A face built largely of β-strands poses an awkward chemical problem: leucine and valine side chains lie among glutamates and arginines, so a binder must cover the nonpolar groups without stranding the charges beside them. Here that face belonged to CcmA, a cell-shape protein from Betaproteobacteria, and the binder was an antibody Fv. All structures and binding outcomes below were computed, with no affinity measurements behind them.

Target: MPAERLDAINSRIAEDAVFDGSLSTTEPDLGLRIDGTLHGPVYLGMGGTIHIGPKGVVLDTVIEADHILIEGQVRGTVLARQTLELTGTASLLGDVVYGTLLDVHAGAKLRGRIEYRPLVDEPEGA

Starting Fv: VH: QVQLVQSGAEVRKPGASVKVSCKASGDTPYFYVDSWVRQAPGQGLEWMGSILPVISKPAYAQKFQGRVTITADESTSTAYMELSSLRSEDTAIYYCARHALPDPESWSWGKGTLVTVSS VL: DIQMTQSPSTLSASIGDRVTITCRASEGIGDDLAWYQQKPGKAPKLLIYKASSLKSGAPSRFSGSGSGTDFTLTISSLQPDDFATYYCQQQGPLKHTFGGGTKLEIK

Computed backbone of the complex, before any changes:
């Protein structure tokens, strides 16, 4: 994940916060950092980035954005319209869709279905 | 907006199964959920289950777990709901609905399919 | 499954009355709550989403409030077109439980 994209993140769920509800916006190029616990769906519009920090926990929900970086724990469905990155501290239990790039670092734990779904009608690449 | 066209009315005997279809046309979101809701005569709306077609992931109301099967065919933009072991209490109008995740204003409803269960 | 308890089940009111309908979730749902209006023989019609946001084209006399577990639909001055049944709905990502409904009748 480019450092400049991470530096542009402009909203945060703090480490001790528990958020129970949905977060949805069509405004482009927004970023959300999750350091606490999320129990609800997240939708970010075009150019949106979700960053789940190392202590972040996302449970029993669906998250959708263009770019998703996971350092913490996710149980649920991850819909990355473009890029998905899991760092070595990441743990994901559930299903994943990505559109252009899947980057899984050594040490990451991933259990579930992985689906490549390009944004355009590209043939299934080799 | 998306338009939803449901299959026609059905009559079944107790113990049988029924499968209702819901075909979408128009502006479909990139990721979407199809949901099934029924309403028995003189009764309220009852959510039965939903599906996220991109990964074929259904969720079912606990009351219908084991009797309902919801499937989808993305190539035809069609969702299906099958209800087995029918009883007279299953006589209802069955609606499909579609929405983008998580966009509650994007909900679009079909016109309903009457399913009658009688001997 | 989240339970949605709606009250009253039936409400009689006159044209011009202020009407209030309540909905209670069995656990916190934030503001993920919708209100629907339904007339006989028709599919449900969305009025309010995210607890308090008015659907485009819905009459301004409808308003919603609440968060967490307790929610209210208010009609500020009842009109003839408002006699219908109203439902609240919890809108999770895949699970969408409805309340039992409130039938609004002319007094």
């Amino acid at each position: 994940m480019p450092a400049e994209r991470l530096d542009a993140i402009n909203s945060r769920i703090a480490e001790d916060a528990v958020f129970d509800g949905s977060l949805s916006t069509t405004e482009p190029d927004l970023g959300l950092r999750i350091d606490g616990t999320l129990h609800g769906p997240v939708y970010l519009g075009m150019g949106g980035t979700i960053h789940i920090g190392p202590k972040g926990v996302v449970l029993d929900t669906v998250i959708e954005a263009d770019h998703i970086l996971i350092e913490g724990q996710v149980r649920g469905t991850v819909l990355a319209r473009q890029t998905l990155e899991l760092t070595g501290t990441a743990s994901l239990l559930g299903d994943v869709v990505y559109g252009t790039l899947l980057d899984v670092h050594a040490g990451a734990k991933l259990r579930g279905r992985i689906e490549y779904r390009p944004l355009v009608d590209e043939p299934e690449g080799a | 907006q998306v338009q939803l066209v449901q299959s026609g009315a059905e009559v079944r005997k107790p113990g049988a199964s029924v499968k209702v279809s819901c075909k979408a046309s128009g502006d479909t979101p990139y990721f979407y959920v199809d949901s099934w809701v029924r309403q028995a005569p003189g009764q309220g709306l009852e959510w039965m289950g939903s599906i996220l077609p991109v990964i074929s992931k259904p969720a079912y109301a606990q009351k219908f777990q084991g009797r309902v099967t919801i499937t989808a065919d993305e190539s035809t933009s069609t969702a299906y709901m099958e209800l087995s072991s029918l009883r007279s209490e299953d006589t209802a109008i069955y609606y499909c609905a579609r929405h983008a995740l998580p966009d509650p204003e994007s909900w679009s409803w079909g016109k309903g399919t009457l399913v009658t269960v009688s001997s | 499954d989240i339970q949605m308890t709606q009250s009253p089940s039936t409400l009689s009111a006159s044209i011009g009355d202020r009407v209030t309908i309540t909905c209670r979730a069995s656990e916190g749902i934030g503001d993920d709550l919708a209100w629907y209006q339904q007339k006989p023989g028709k599919a449900p019609k969305l009025l309010i989403y995210k607890a308090s946001s008015l659907k485009s084209g819905a009459p301004s006399r409808f308003s919603g409030s609440g968060s967490g577990t307790d929610f209210t639909l208010t009609i500020s001055s009842l009109q003839p077109d408002d006699f219908a049944t109203y439902y609240c709905q919890q809108q999770g990502p895949l699970k969408h439980t409805f309340g039992g409904g409130t039938k609004l009748e002319i007094k």

Numbering is sequential along each chain. Binder residues carry the prefix VH or VL, and unprefixed residues belong to the target. Each mutant was built on the running best, initially the starting Fv, and compared with it.

For binding to the target, VH F31L was predicted to be strongly detrimental. The phenylalanine in CDR-H1 had rested against E64, L79, R81 and V97, and the leucine mutant could not be placed reliably. Leucine is hydrophobic too, but probably lacked the broad, flat surface needed to span that patch.

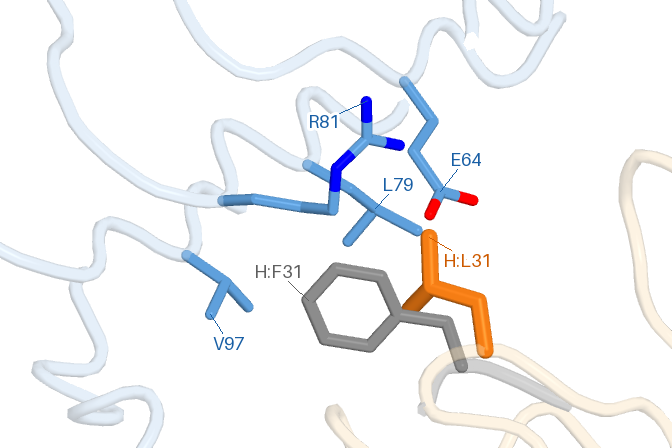
VH F31L overlaid on the earlier pose, with the old side chain gray, the new one orange, and target E64, L79, R81 and V97 blue. Each close-up shows one of several predicted models, with close polar atoms joined by dashes; only those that persist from model to model count as bonds in the text.

My read on VH V54S was a probable large loss in affinity. This CDR-H2 valine had packed against V97 and R117, whereas the serine mutant had no dependable binding mode. A small hydroxyl side chain was presumably a poor cover for V97 and the aliphatic stem of the arginine.

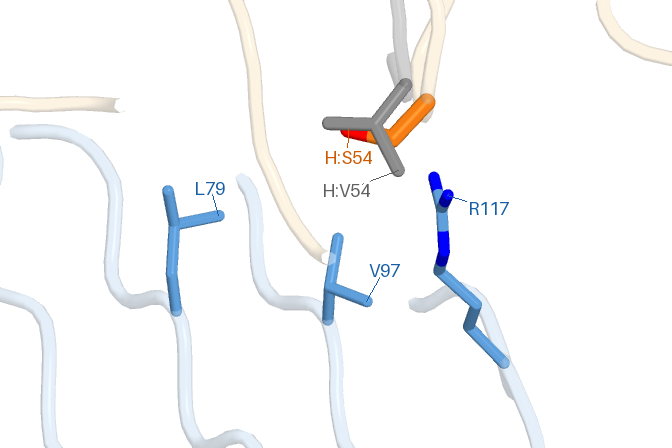
VH V54S with target L79, V97 and R117.

When VH F31H went into the binder, predicted affinity fell steeply. The model no longer settled on a pose, leaving no counterpart to the phenylalanine's contacts with E64, L79, R81 and V97. Histidine kept a flat ring, but a smaller, more polar one. Together with the leucine result, this suggested that the patch needed both ring shape and hydrophobicity.

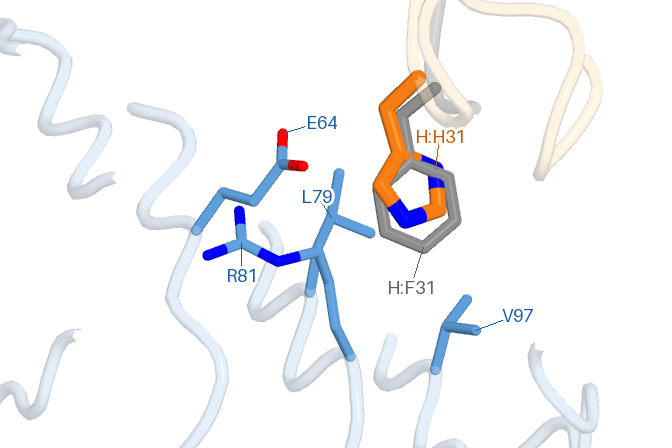
VH F31H with target E64, L79, R81 and V97.

VH L52F was expected to weaken binding. The CDR-H2 leucine had only grazed T77, yet with phenylalanine the placement became uncertain. So light a contact did not explain the loss, though the ring may have crowded the interface or its own loop.

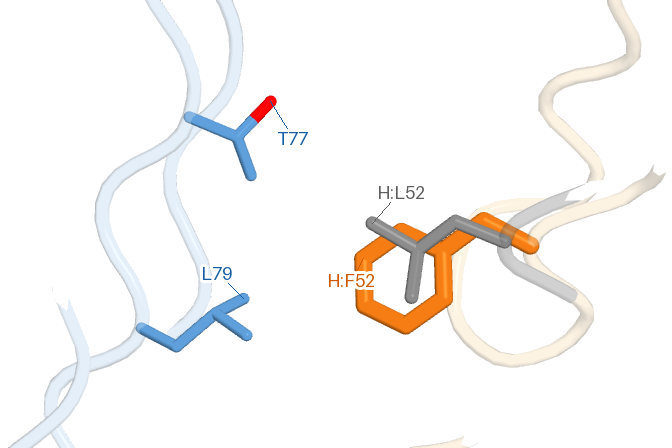
VH L52F with target T77 and L79.

For VH L101E/P102Y, the computed call was binding greatly weakened relative to the running best. In CDR-H3, VH L101 had brushed Y43, V62, E64 and L79, while VH P102 had sat against P41, V42 and Y43. The mutant gave no trustworthy pose. A carboxylate near E64 could have been repelled, and tyrosine could have been too bulky, but the two effects were not separated.

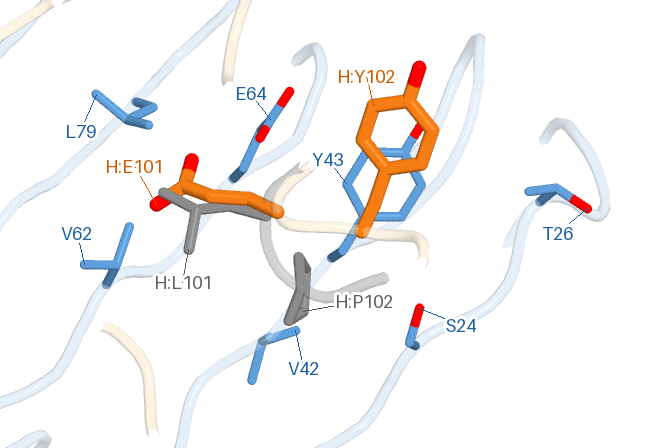
VH L101E/P102Y overlaid on the earlier pose, with target V42, Y43, V62, E64 and L79.

The modelled affinity of VH V54F/K57S was far lower than that of the running best. The valine's packing on V97 and R117 and the lysine's hydrogen bond to T77 gave way to an unresolved binding mode. Phenylalanine may have overfilled the valine's space, or serine may have been too short to reach T77; either could have sufficed.

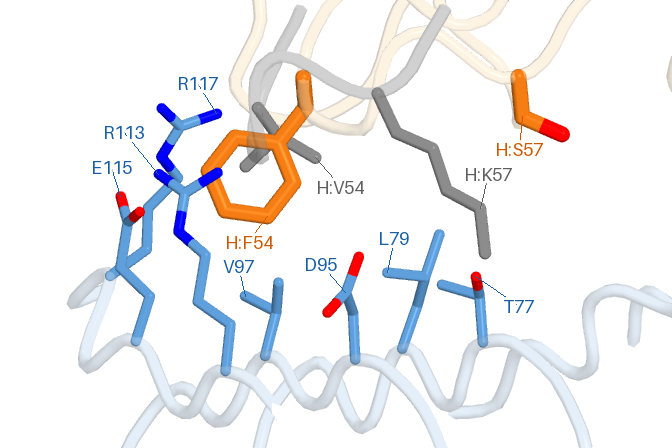
VH V54F/K57S with target T77, V97 and R117.

As far as predicted binding went, VL D32L was beneficial. The CDR-L1 aspartate had hydrogen-bonded to S22, and the leucine instead packed against P41. Covering the proline ring, with no carboxylate to desolvate, was plausibly worth more than the lost bond. This mutant became the running best.

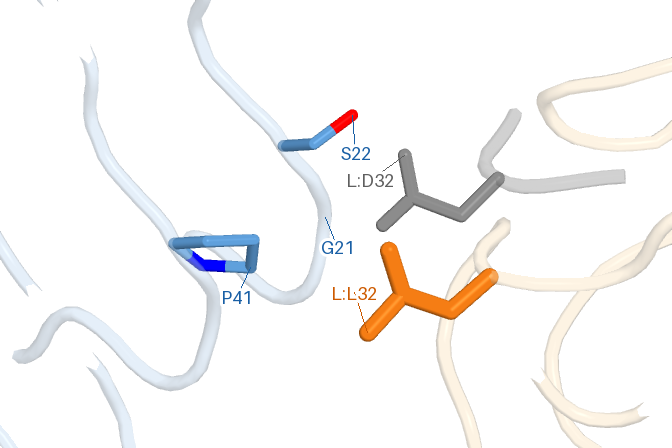
VL D32L with target G21, S22 and P41.

I read VH Y30F as a likely large drop in affinity. The CDR-H1 tyrosine lay against R81 and L119, and without its hydroxyl the complex could not be modelled with confidence. That packing alone did not account for the result. In the starting Fv, however, the side chain had hydrogen-bonded to the R117 backbone, hinting at a polar role.

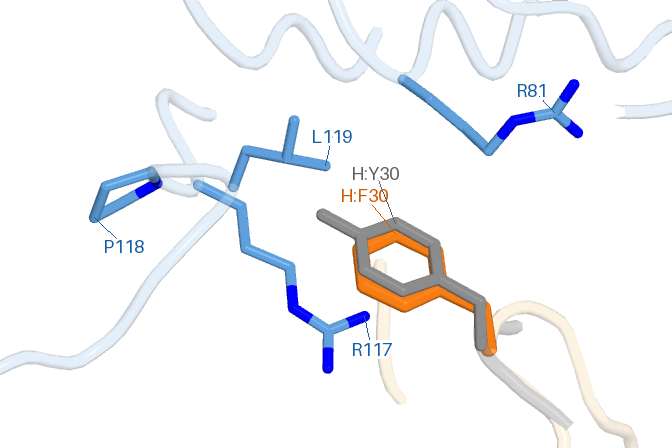
VH Y30F overlaid on the earlier pose, with target R81, R117 and L119.

With VH P102V in the binder, computed affinity rose. Proline had contacted P41, V42 and Y43. Valine kept P41 and Y43, and the neighboring VH L101 now packed against L79. Replacing the rigid proline with another compact hydrophobe may have let CDR-H3 settle more closely onto the strands. The substitution was carried forward alongside VL D32L.

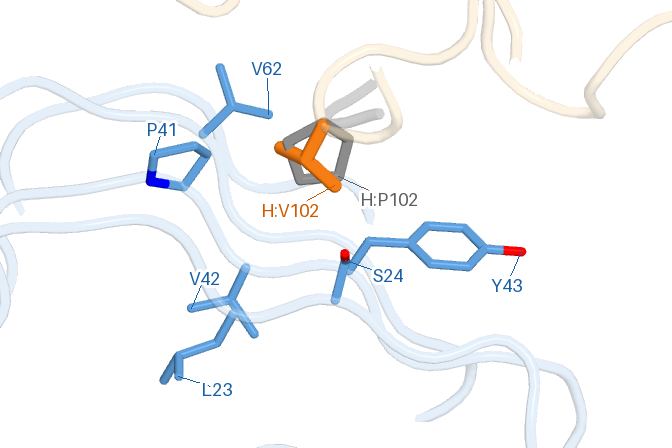
VH P102V with target P41, V42 and Y43.

VH Y30F, now on the background containing VH V102, was expected to weaken binding. This time a pose held: phenylalanine packed against R81 and L119 as tyrosine had, and its backbone hydrogen-bonded to R117. The contacts offered no clear cause, but losses on both backgrounds suggested that the hydroxyl mattered.

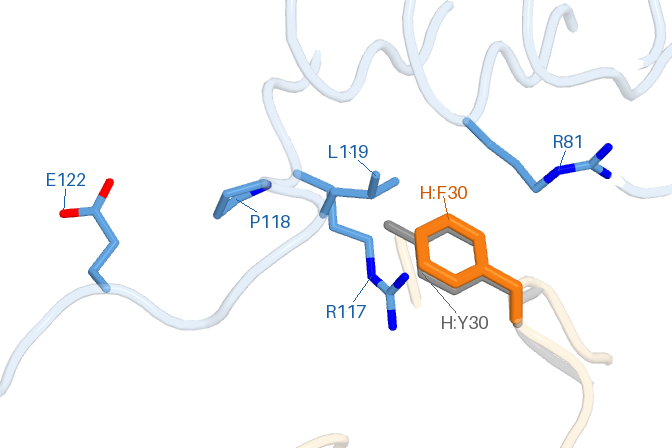
VH Y30F with target R81, R117 and L119.

For VH D27Q/VL L32M, the prediction was improved binding relative to the running best. VH D27 in CDR-H1 had made no persistent contact, and glutamine only skimmed the terminal A126. Methionine at VL 32 covered S22 and P41, as leucine did by this stage. Removing a negative charge near an acidic tail may have helped, as may the flexibility of methionine, but neither substitution was tested alone. Both were kept.

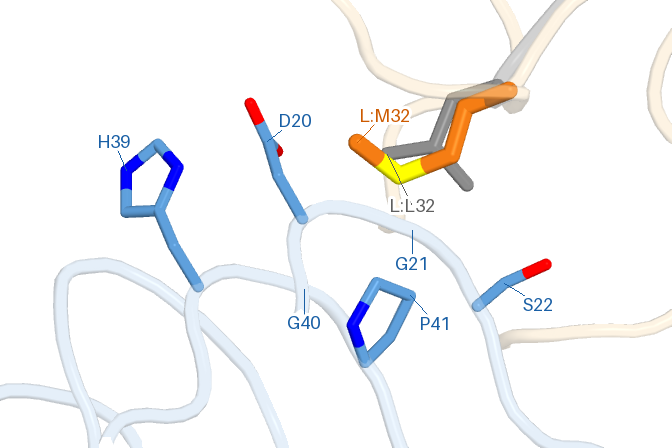
VL L32M with target S22 and P41.

The VL G30Y mutant's modelled affinity was lower than that of the running best. Glycine in CDR-L1 had scarcely reached D20, while tyrosine packed against D20 and H39. Two hydrogen bonds disappeared, however: VH K57 to T77, and VL D31 to the S22 backbone. The new bulk apparently disturbed existing interactions that were worth more than the added surface.

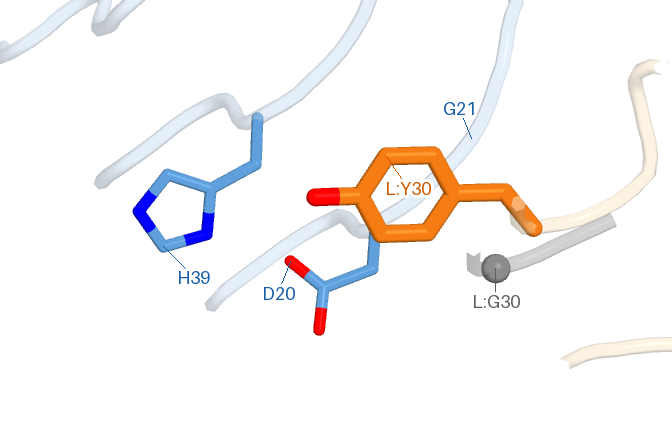
VL G30Y with target D20, G21 and H39.

In terms of predicted binding, VH Y30D was highly detrimental. On this background, tyrosine packed against R81 and L119, bonded through its backbone to R117, and hydrogen-bonded through its side chain to the V120 backbone. Aspartate kept only a glancing contact with R81, the pose shifted, and VH K57 lost its bond to T77. A short acid evidently could not replace the ring and its far-reaching hydroxyl, even beside an arginine.

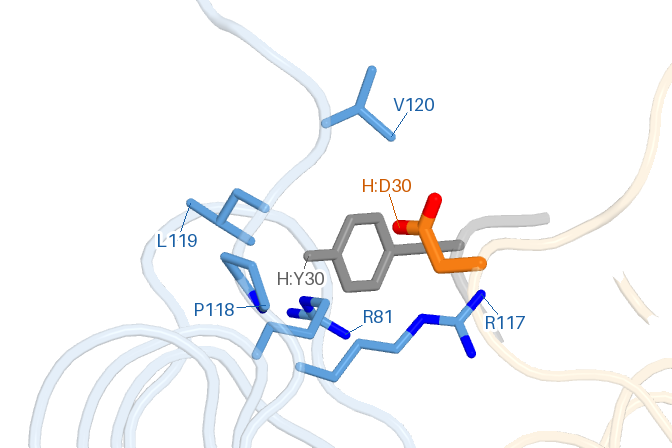
VH Y30D with target R81, R117, L119 and V120.

My reading of VH P29K was a probable gain in affinity. The CDR-H1 proline had no lasting target contact, whereas lysine packed against M46 in a shifted pose. VH Y30 gained G45 and M46, and the VH F31 backbone hydrogen-bonded to E64. In exchange, VH L101 left V62 and L79, and VH V102 left P41. The benefit may have come from a freer loop as much as from lysine's methylene chain. This mutant became the running best.

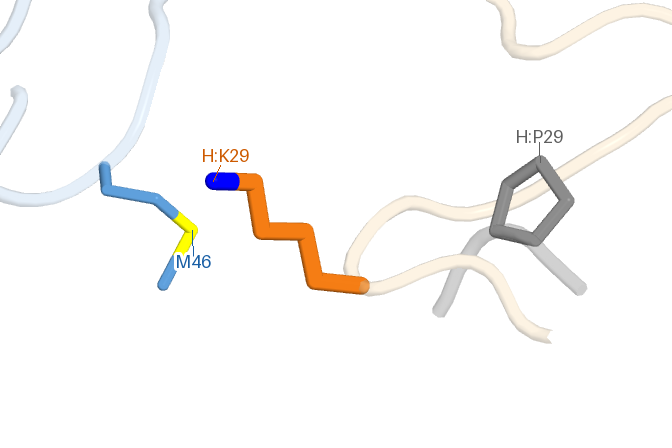
VH P29K with target M46, the old binder overlaid on the new pose.

The best design overall thus carried VH D27Q/P29K/P102V and VL D32M. It had a confidently modelled interface and was predicted to bind far better than the starting Fv.

Final Fv: VH: QVQLVQSGAEVRKPGASVKVSCKASGQTKYFYVDSWVRQAPGQGLEWMGSILPVISKPAYAQKFQGRVTITADESTSTAYMELSSLRSEDTAIYYCARHALVDPESWSWGKGTLVTVSS VL: DIQMTQSPSTLSASIGDRVTITCRASEGIGDMLAWYQQKPGKAPKLLIYKASSLKSGAPSRFSGSGSGTDFTLTISSLQPDDFATYYCQQQGPLKHTFGGGTKLEIK

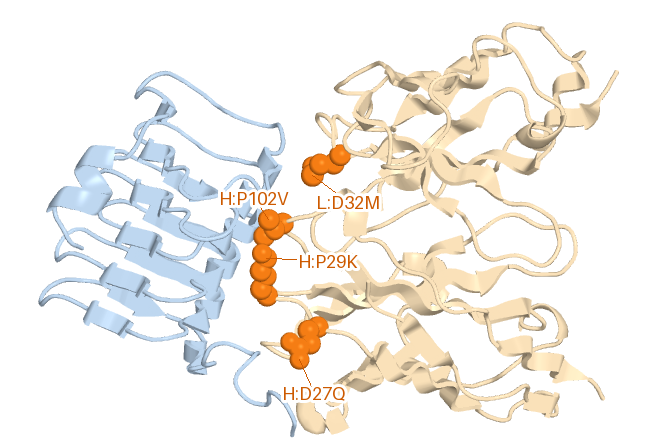
The final complex, with the target pale blue, the binder pale orange, and side chains that differ from the start as orange spheres.

The predictions favored a hydrophobic core on the strands: phenylalanine at VH 31 across E64, L79, R81 and V97, valine at VH 54 against V97 and R117, and leucine at VH 52 beside L79. Tyrosine was preferred at VH 30, finally lying on G45, M46 and R81, with lysine at VH 29 reaching M46. In CDR-H3, they favored a compact valine at VH 102 against T26, Y43, L44 and E64, next to VH L101 on Y43. At VL 32, a nonpolar leucine or methionine over P41 was preferred to aspartate.

Polar links completed the modelled interface, although their individual worth was not isolated: VH K57 to T77, a salt bridge from VH E74 to R117, the VH I55 backbone to R113, VL D31 to S22, and VL K50 to the S24 backbone. The predictions disfavored smaller or more polar side chains at VH 31 and VH 54, loss of the tyrosine at VH 30, and aromatic bulk at VH 52 or VL 30, as well as the pairs VH L101E/P102Y and VH V54F/K57S.